Target, a putative Se/S carrier protein-like domain-containing protein from Syntrophomonadaceae: MSNLIKAEKYALFTFNTTSHALKAEKVLKALGAEFLIVPTLREISSSCGLSVKLSWENIEKYYNDLLENKVPVEGVFRVEKEGKKNNITKIEMA

Starting nanobody, numbered sequentially along the chain: QVQLVESGGGLVQAGGSLRLSCAASGSTFNTYLDGWYRQAPGKQRELVAAILSNGRPFYADSVKGRFTLSRDNAKNTVYLQMNSLKPEDTAVYYCNVIGDDWYWGQGTQVTVSS

The two are predicted to dock like this:
Amino acid sequence: MSNLIKAEKYALFTFNTTSHALKAEKVLKALGAEFLIVPTLREISSSCGLSVKLSWENIEKYYNDLLENKVPVEGVFRVEKEGKKNNITKIEMA
Amino acid sequence: QVQLVESGGGLVQAGGSLRLSCAASGSTFNTYLDGWYRQAPGKQRELVAAILSNGRPFYADSVKGRFTLSRDNAKNTVYLQMNSLKPEDTAVYYCNVIGDDWYWGQGTQVTVSS
Repeated sequence: MSNLIKAEKYALFTFNTTSHALKAEKVLKALGAEFLIVPTLREISSSCGLSVKLSWENIEKYYNDLLENKVPVEGVFRVEKEGKKNNITKIEMA
Repeated sequence: QVQLVESGGGLVQAGGSLRLSCAASGSTFNTYLDGWYRQAPGKQRELVAAILSNGRPFYADSVKGRFTLSRDNAKNTVYLQMNSLKPEDTAVYYCNVIGDDWYWGQGTQVTVSS
């Protein structure tokens, strides 16, 4: 994904605490992952106000990378912009 | 429509200070200036500092103790006070605001020489 900043289709991982979000950042950086830490969208209820933004094709890989490094992910969401609205779907991970 | 204007960047020697400003204008109400990001050449944009939904500031570990967020609600402006600057802080700094998505300014260059 060459420009995640402007992506209209992306995923978000949410976290229970800011410590988990920061650990996720460290793990993903060490793996060379393409992601952003962003404040959580207002439409998403989250225990912590920080999320990881990533491309849809990387959801399973990065989720498993975090799990293997003992970083719990609170929720996983697919987001698609349709005009001025976000179409948000929560994903159940195995 | 939200328009964001960053200012206050420049060239500074290591150990110096800069104060960045981000002013929001336009017809947006329920949007908030949430934070500051930076992007060094060849690197991904990263979060530097933000005001979280509970109103408390968040700072990346690399800047804790050196950078301070503040907000002037009357001017709809967020400031980033950057002290004890290091060459590693060299980047284009962007502010953002959350509405129905993340909105970005054009950025302001900060260059820290050794």

The site centres on the target's strand from L36 to P39 and the loop that follows. The binder's CDR3 places W102 among target Y10, L12, V38, L41 and K53, CDR2 covers target L22 and L50, and the framework meets the strand and nearby helices. All structures and binding outcomes here are computed, not measured.

## Step 1: L52E, G99A

In this model, L52E with G99A appears to improve binding. In CDR2, residue 52 moves from target L50 to the small, polar T18. In CDR3, A99 grazes target R42, and W102 now also rests against target P39. Either substitution could be responsible, and both enter the incumbent, the best design so far.

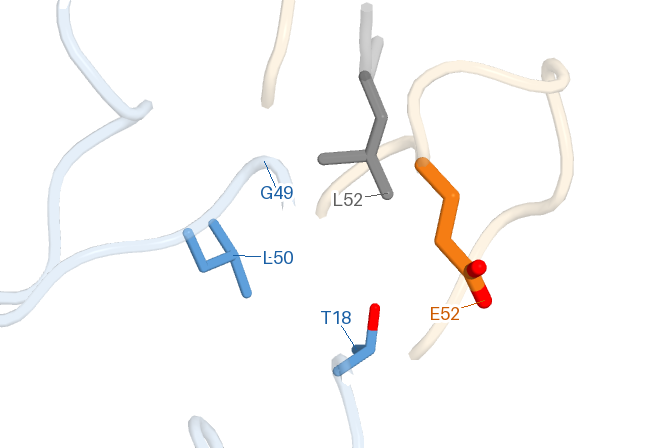
L52E near target T18, G49 and L50, with the old side chain gray, the new one orange and target residues blue. Here and below, any dashes link polar atoms that lie close in one sampled model; the description keeps to bonds found in a majority of the models.

## Step 2: N30F, Y59F, A99T

Given N30F, Y59F and A99T, the binder is predicted to bind worse. In CDR1, N30 lies against target R42 and makes a backbone hydrogen bond to it; F30 does neither. Residue 59 stays off the target, and T99 only brushes R42, as alanine does. The lost contact may contribute, and the incumbent stays.

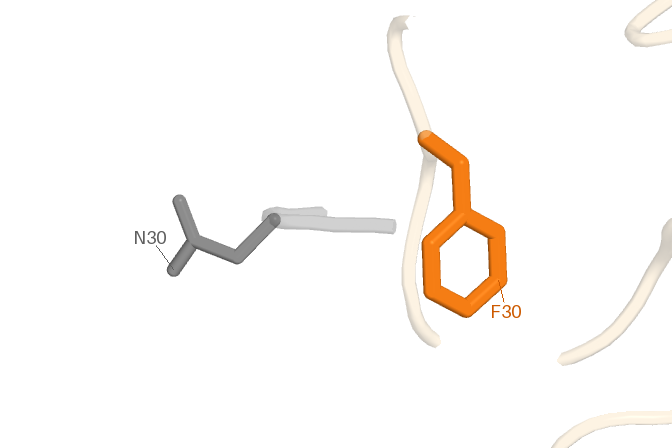
N30F, with the old binder laid onto the new pose and no target residue close enough to draw.

## Step 3: F58R, N96D, D100N

Consider F58R, N96D and D100N, which are predicted to weaken binding greatly. No reliable pose emerges. In the incumbent, F58 covers target T18, L22 and L50, a mostly nonpolar patch that probably suits arginine poorly. N96 and D100 make only glancing contacts, but their substitutions may share the blame.

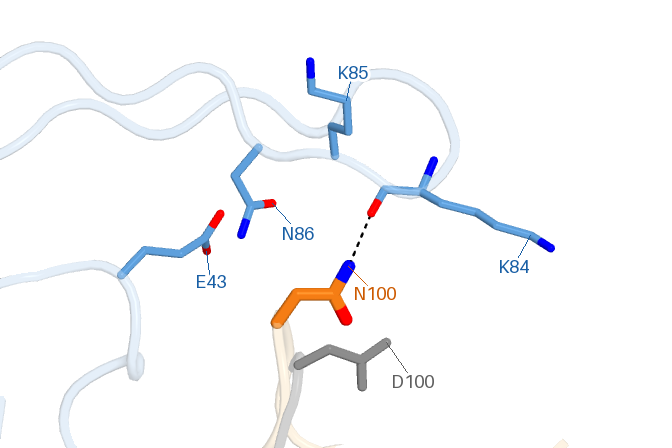
D100N near target E43, K84, K85 and N86.

## Step 4: E52K, W102I

E52K with W102I is expected to make the binder far looser, and its placement becomes uncertain. Residue 52 reverses charge beside target T18. Isoleucine, though hydrophobic, is probably too small for the pocket that W102 fills, and its side chain cannot donate a hydrogen bond to the target's P39 backbone.

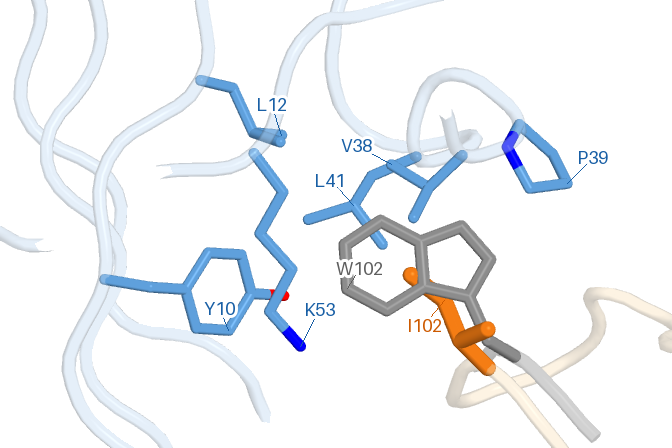
W102I among target Y10, L12, V38, P39, L41 and K53.

## Step 5: D34F, W102D

The predicted verdict on D34F with W102D is sharply reduced binding, without a dependable pose. Binder D34 sits against target P39, where phenylalanine may crowd the interface. Aspartate at 102 would put a short, charged group into a largely hydrophobic pocket.

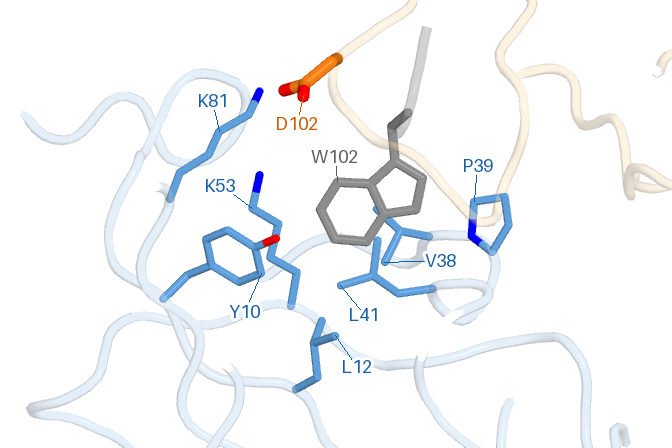
W102D laid onto the incumbent's pose, near target Y10, L12, V38, L41 and K53.

## Step 6: L33Q, E52F, F58L

For L33Q, E52F and F58L, the prediction is strongly favorable. Where L33 has no lasting contact, Q33 reaches target P39 and hydrogen-bonds to the target's G49 backbone. F52 leaves target T18 to lie over G49 and L50, while the smaller L58 keeps only L22. Binder D34 loses its contact with P39.

An exposed glycine offers a ring a flat surface, and shrinking residue 58 may make room for that ring. No substitution is isolated, and all three are carried forward.

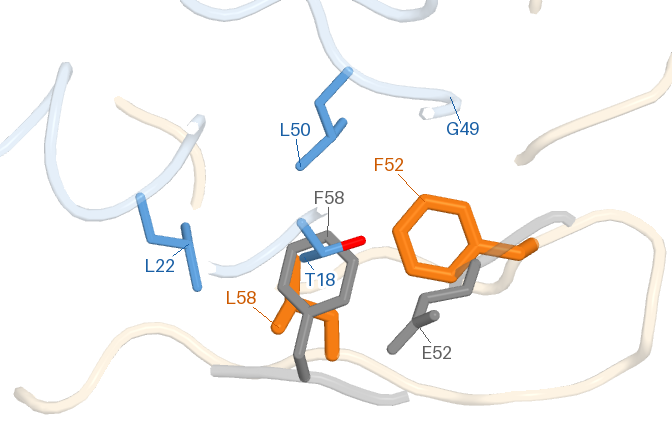
F58L and E52F against target T18, L22, G49 and L50.

## Step 7: R56H, I98V

In this model, R56H with I98V appears to weaken binding. Residue 56 stays clear of the target, and V98 still meets target P39 and L41. CDR3 gains contacts with target P39, R42 and N86, but framework Y37 and L47 lose their hold on target L36 and I37. Perhaps the shorter side chain shifts the binder at the framework's expense.

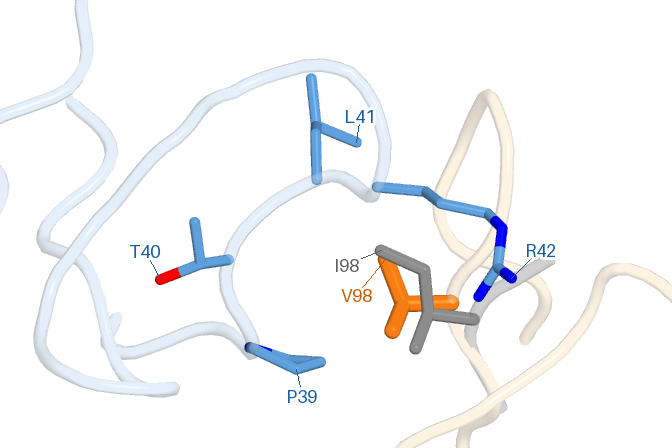
I98V beside target P39, T40, L41 and R42.

## Step 8: R56Q, W102E

With R56Q and W102E, the binder is expected to bind much worse, and the model cannot place it reliably. R56 has no steady contact to lose, so suspicion falls on glutamate at 102, which replaces a broad ring with a charge that is costly to bury.

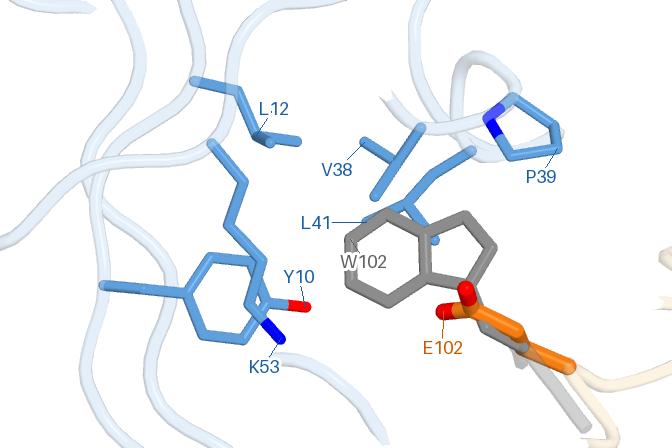
W102E laid onto the incumbent's pose, near target Y10, L12, V38, L41 and K53.

## Step 9: Y32D, L58F

Consider Y32D and L58F, which together bring a large predicted loss. D32 keeps tyrosine's contact with target R42 and adds a salt bridge, F58 reaches target T18 as well as L22, and CDR3 gains contacts too. These gains do not explain the result. Restoring F58 might crowd F52, and an exposed salt bridge often barely repays the cost of shedding water.

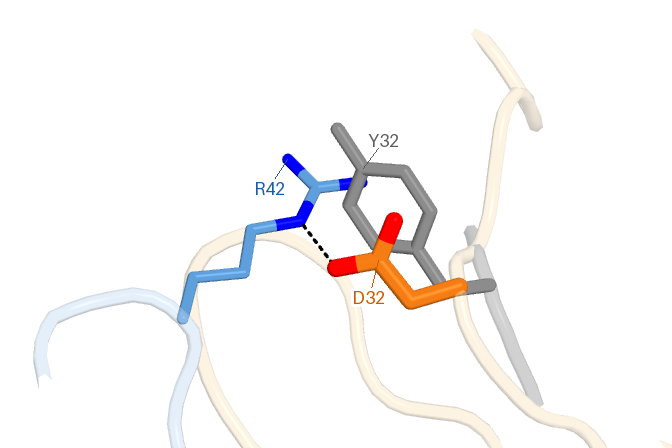
Y32D beside target R42.

## Step 10: N96I, D100I, D101G

N96I, D100I and D101G are predicted to make the binder much looser. I96 settles against target P39, and I100 reaches target K81, K84 and N86. However, G101 gives up the salt bridge to K81, Q33 slips off P39, and framework Y37 loses target L36 and I37. The added hydrophobic contacts apparently cannot make up for these losses.

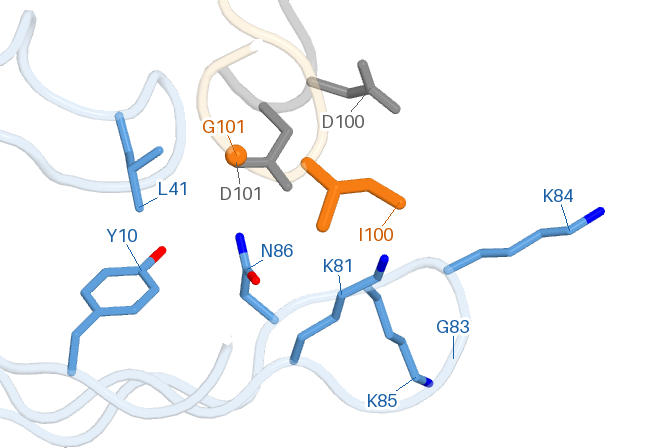
D100I and D101G near target Y10, L41, K81, K84 and N86.

## Step 11: N30K, Y32T

The computed verdict on N30K with Y32T is essentially unchanged binding, so the incumbent stays. Both positions draw back from target R42: K30 loses asparagine's faint contact, and T32 only skims it. A99 gains a backbone hydrogen bond to R42, which may compensate.

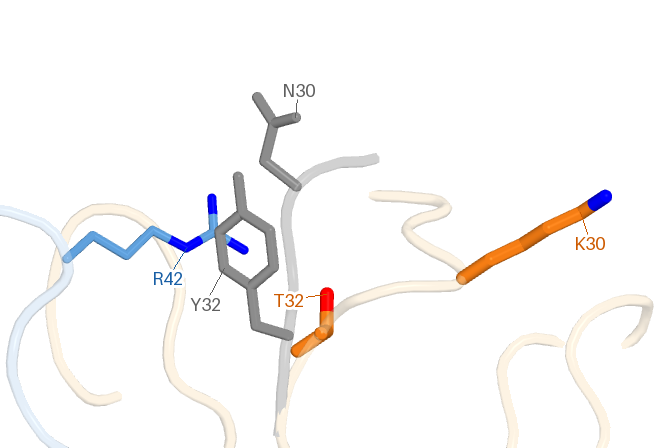
Y32T and N30K near target R42.

## Step 12: Q33L, D101W, W102M

For Q33L, D101W and W102M, the prediction is strongly unfavorable, with no trustworthy pose. The new side chains cannot supply the hydrogen bonds to the target's G49 and P39 backbones or the salt bridge to its K81. Placing tryptophan one position earlier does not rescue the design.

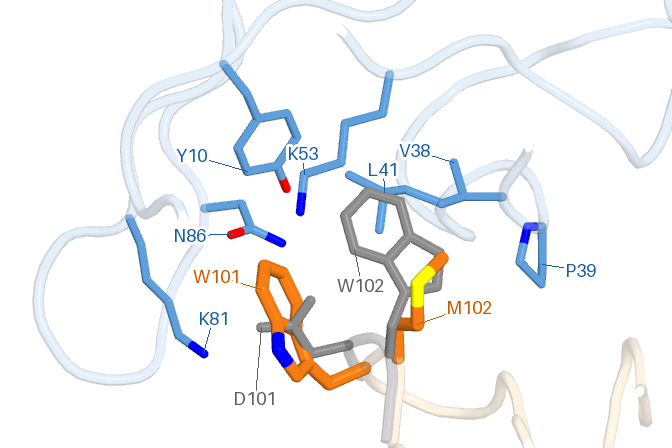
W102M and D101W laid onto the incumbent's pose, near target Y10, V38, L41, K53 and K81.

## Step 13: Y32D, W102F

In this model, Y32D with W102F appears to leave binding far weaker. F102 keeps target Y10, V38, P39 and L41 but loses L12, K53 and the hydrogen bond to P39. Framework contacts with target I5 and L36 also go. The smaller ring seems an incomplete substitute, although D32, again paired with target R42, also appears in the losing step 9 and may contribute.

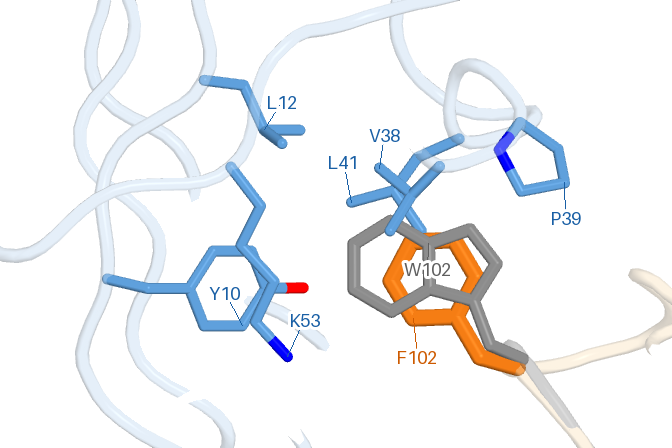
W102F among target Y10, L12, V38, P39, L41 and K53.

## Step 14: N30E, Y32G

Given N30E and Y32G, the binder is predicted to bind about as well as before, and neither is kept. Both positions lose touch with target R42. Together with step 11, this suggests that these CDR1 contacts add little to the incumbent.

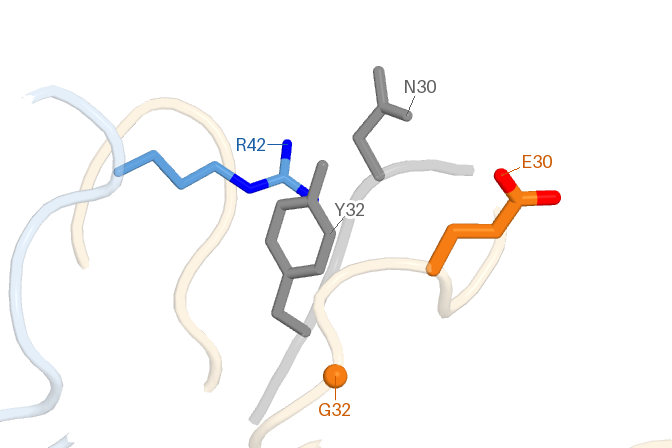
Y32G and N30E near target R42.

## Step 15: N30S, W102E

Consider N30S with W102E, which is expected to reduce binding severely. The pose is again unresolved. Position 30 tolerates change in steps 11 and 14, so the likelier cause is losing the tryptophan from its pocket, as in step 8.

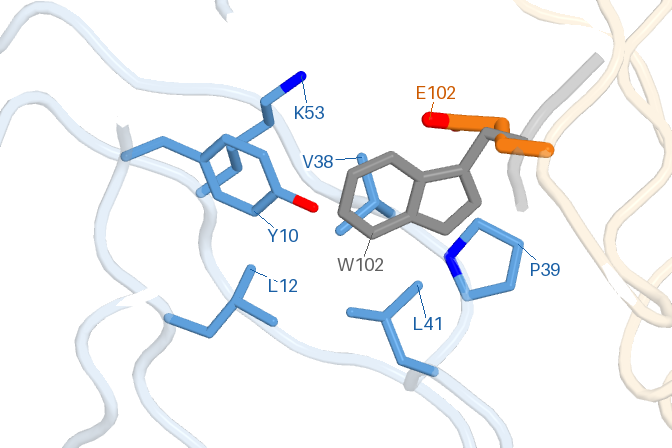
W102E laid onto the incumbent's pose, near target Y10, L12, V38, L41 and K53.

## Step 16: N30S, I98L

N30S with I98L is predicted to make the binder tighter, and both are kept. S30 drops a faint contact with target R42, while L98 retains target P39 and L41 and adds R42. Leucine branches farther from the backbone than isoleucine or valine, which may fit this loop better, though it is not tested alone.

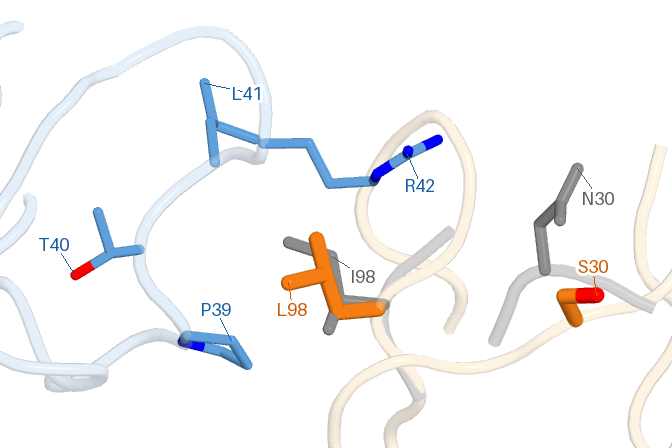
I98L and N30S, with target P39, T40, L41 and R42.

## The resulting design

The best design overall carries N30S, L33Q, L52F, F58L, I98L and G99A. It has a confidently modelled interface and is predicted to bind far better than the start.

Final sequence: QVQLVESGGGLVQAGGSLRLSCAASGSTFSTYQDGWYRQAPGKQRELVAAIFSNGRPLYADSVKGRFTLSRDNAKNTVYLQMNSLKPEDTAVYYCNVLADDWYWGQGTQVTVSS

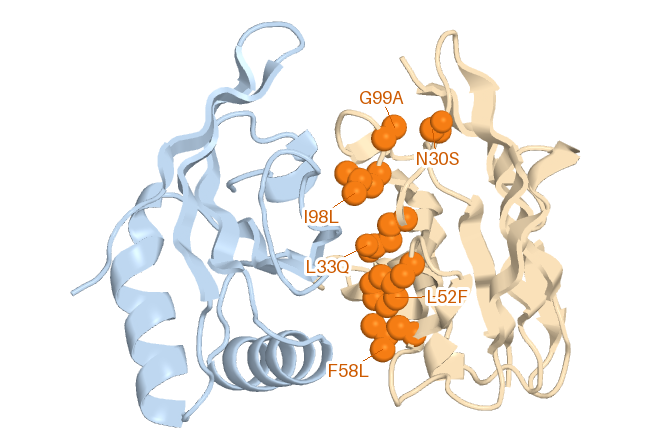
The final complex, with the target pale blue, the binder pale orange and side chains that differ from the start as orange spheres.

## What this target wants

The predictions favor tryptophan at binder position 102, filling the pocket of target Y10, L12, V38, L41 and K53 and hydrogen-bonding to the P39 backbone. Every design that replaces it fares far worse, though each carries other substitutions too. Nearby, they favor an acidic residue at 101 facing target K81, and leucine at 98 along target P39, L41 and R42.

They also favor glutamine at 33, reaching the target's G49 backbone, together with an aromatic ring at 52 over G49 and L50 and a smaller hydrophobic residue at 58 against L22. Framework Y37, Q44, R45, L47 and W104 hold the target's A33 to I37 stretch and I5, while binder E46 pairs with target K29.

Positions 30 and 32 seem more forgiving, though both designs with aspartate at 32 fare poorly. The predictions argue against smaller or charged residues at 102, and against gaining CDR3 contacts at the cost of the framework's grip on the strand.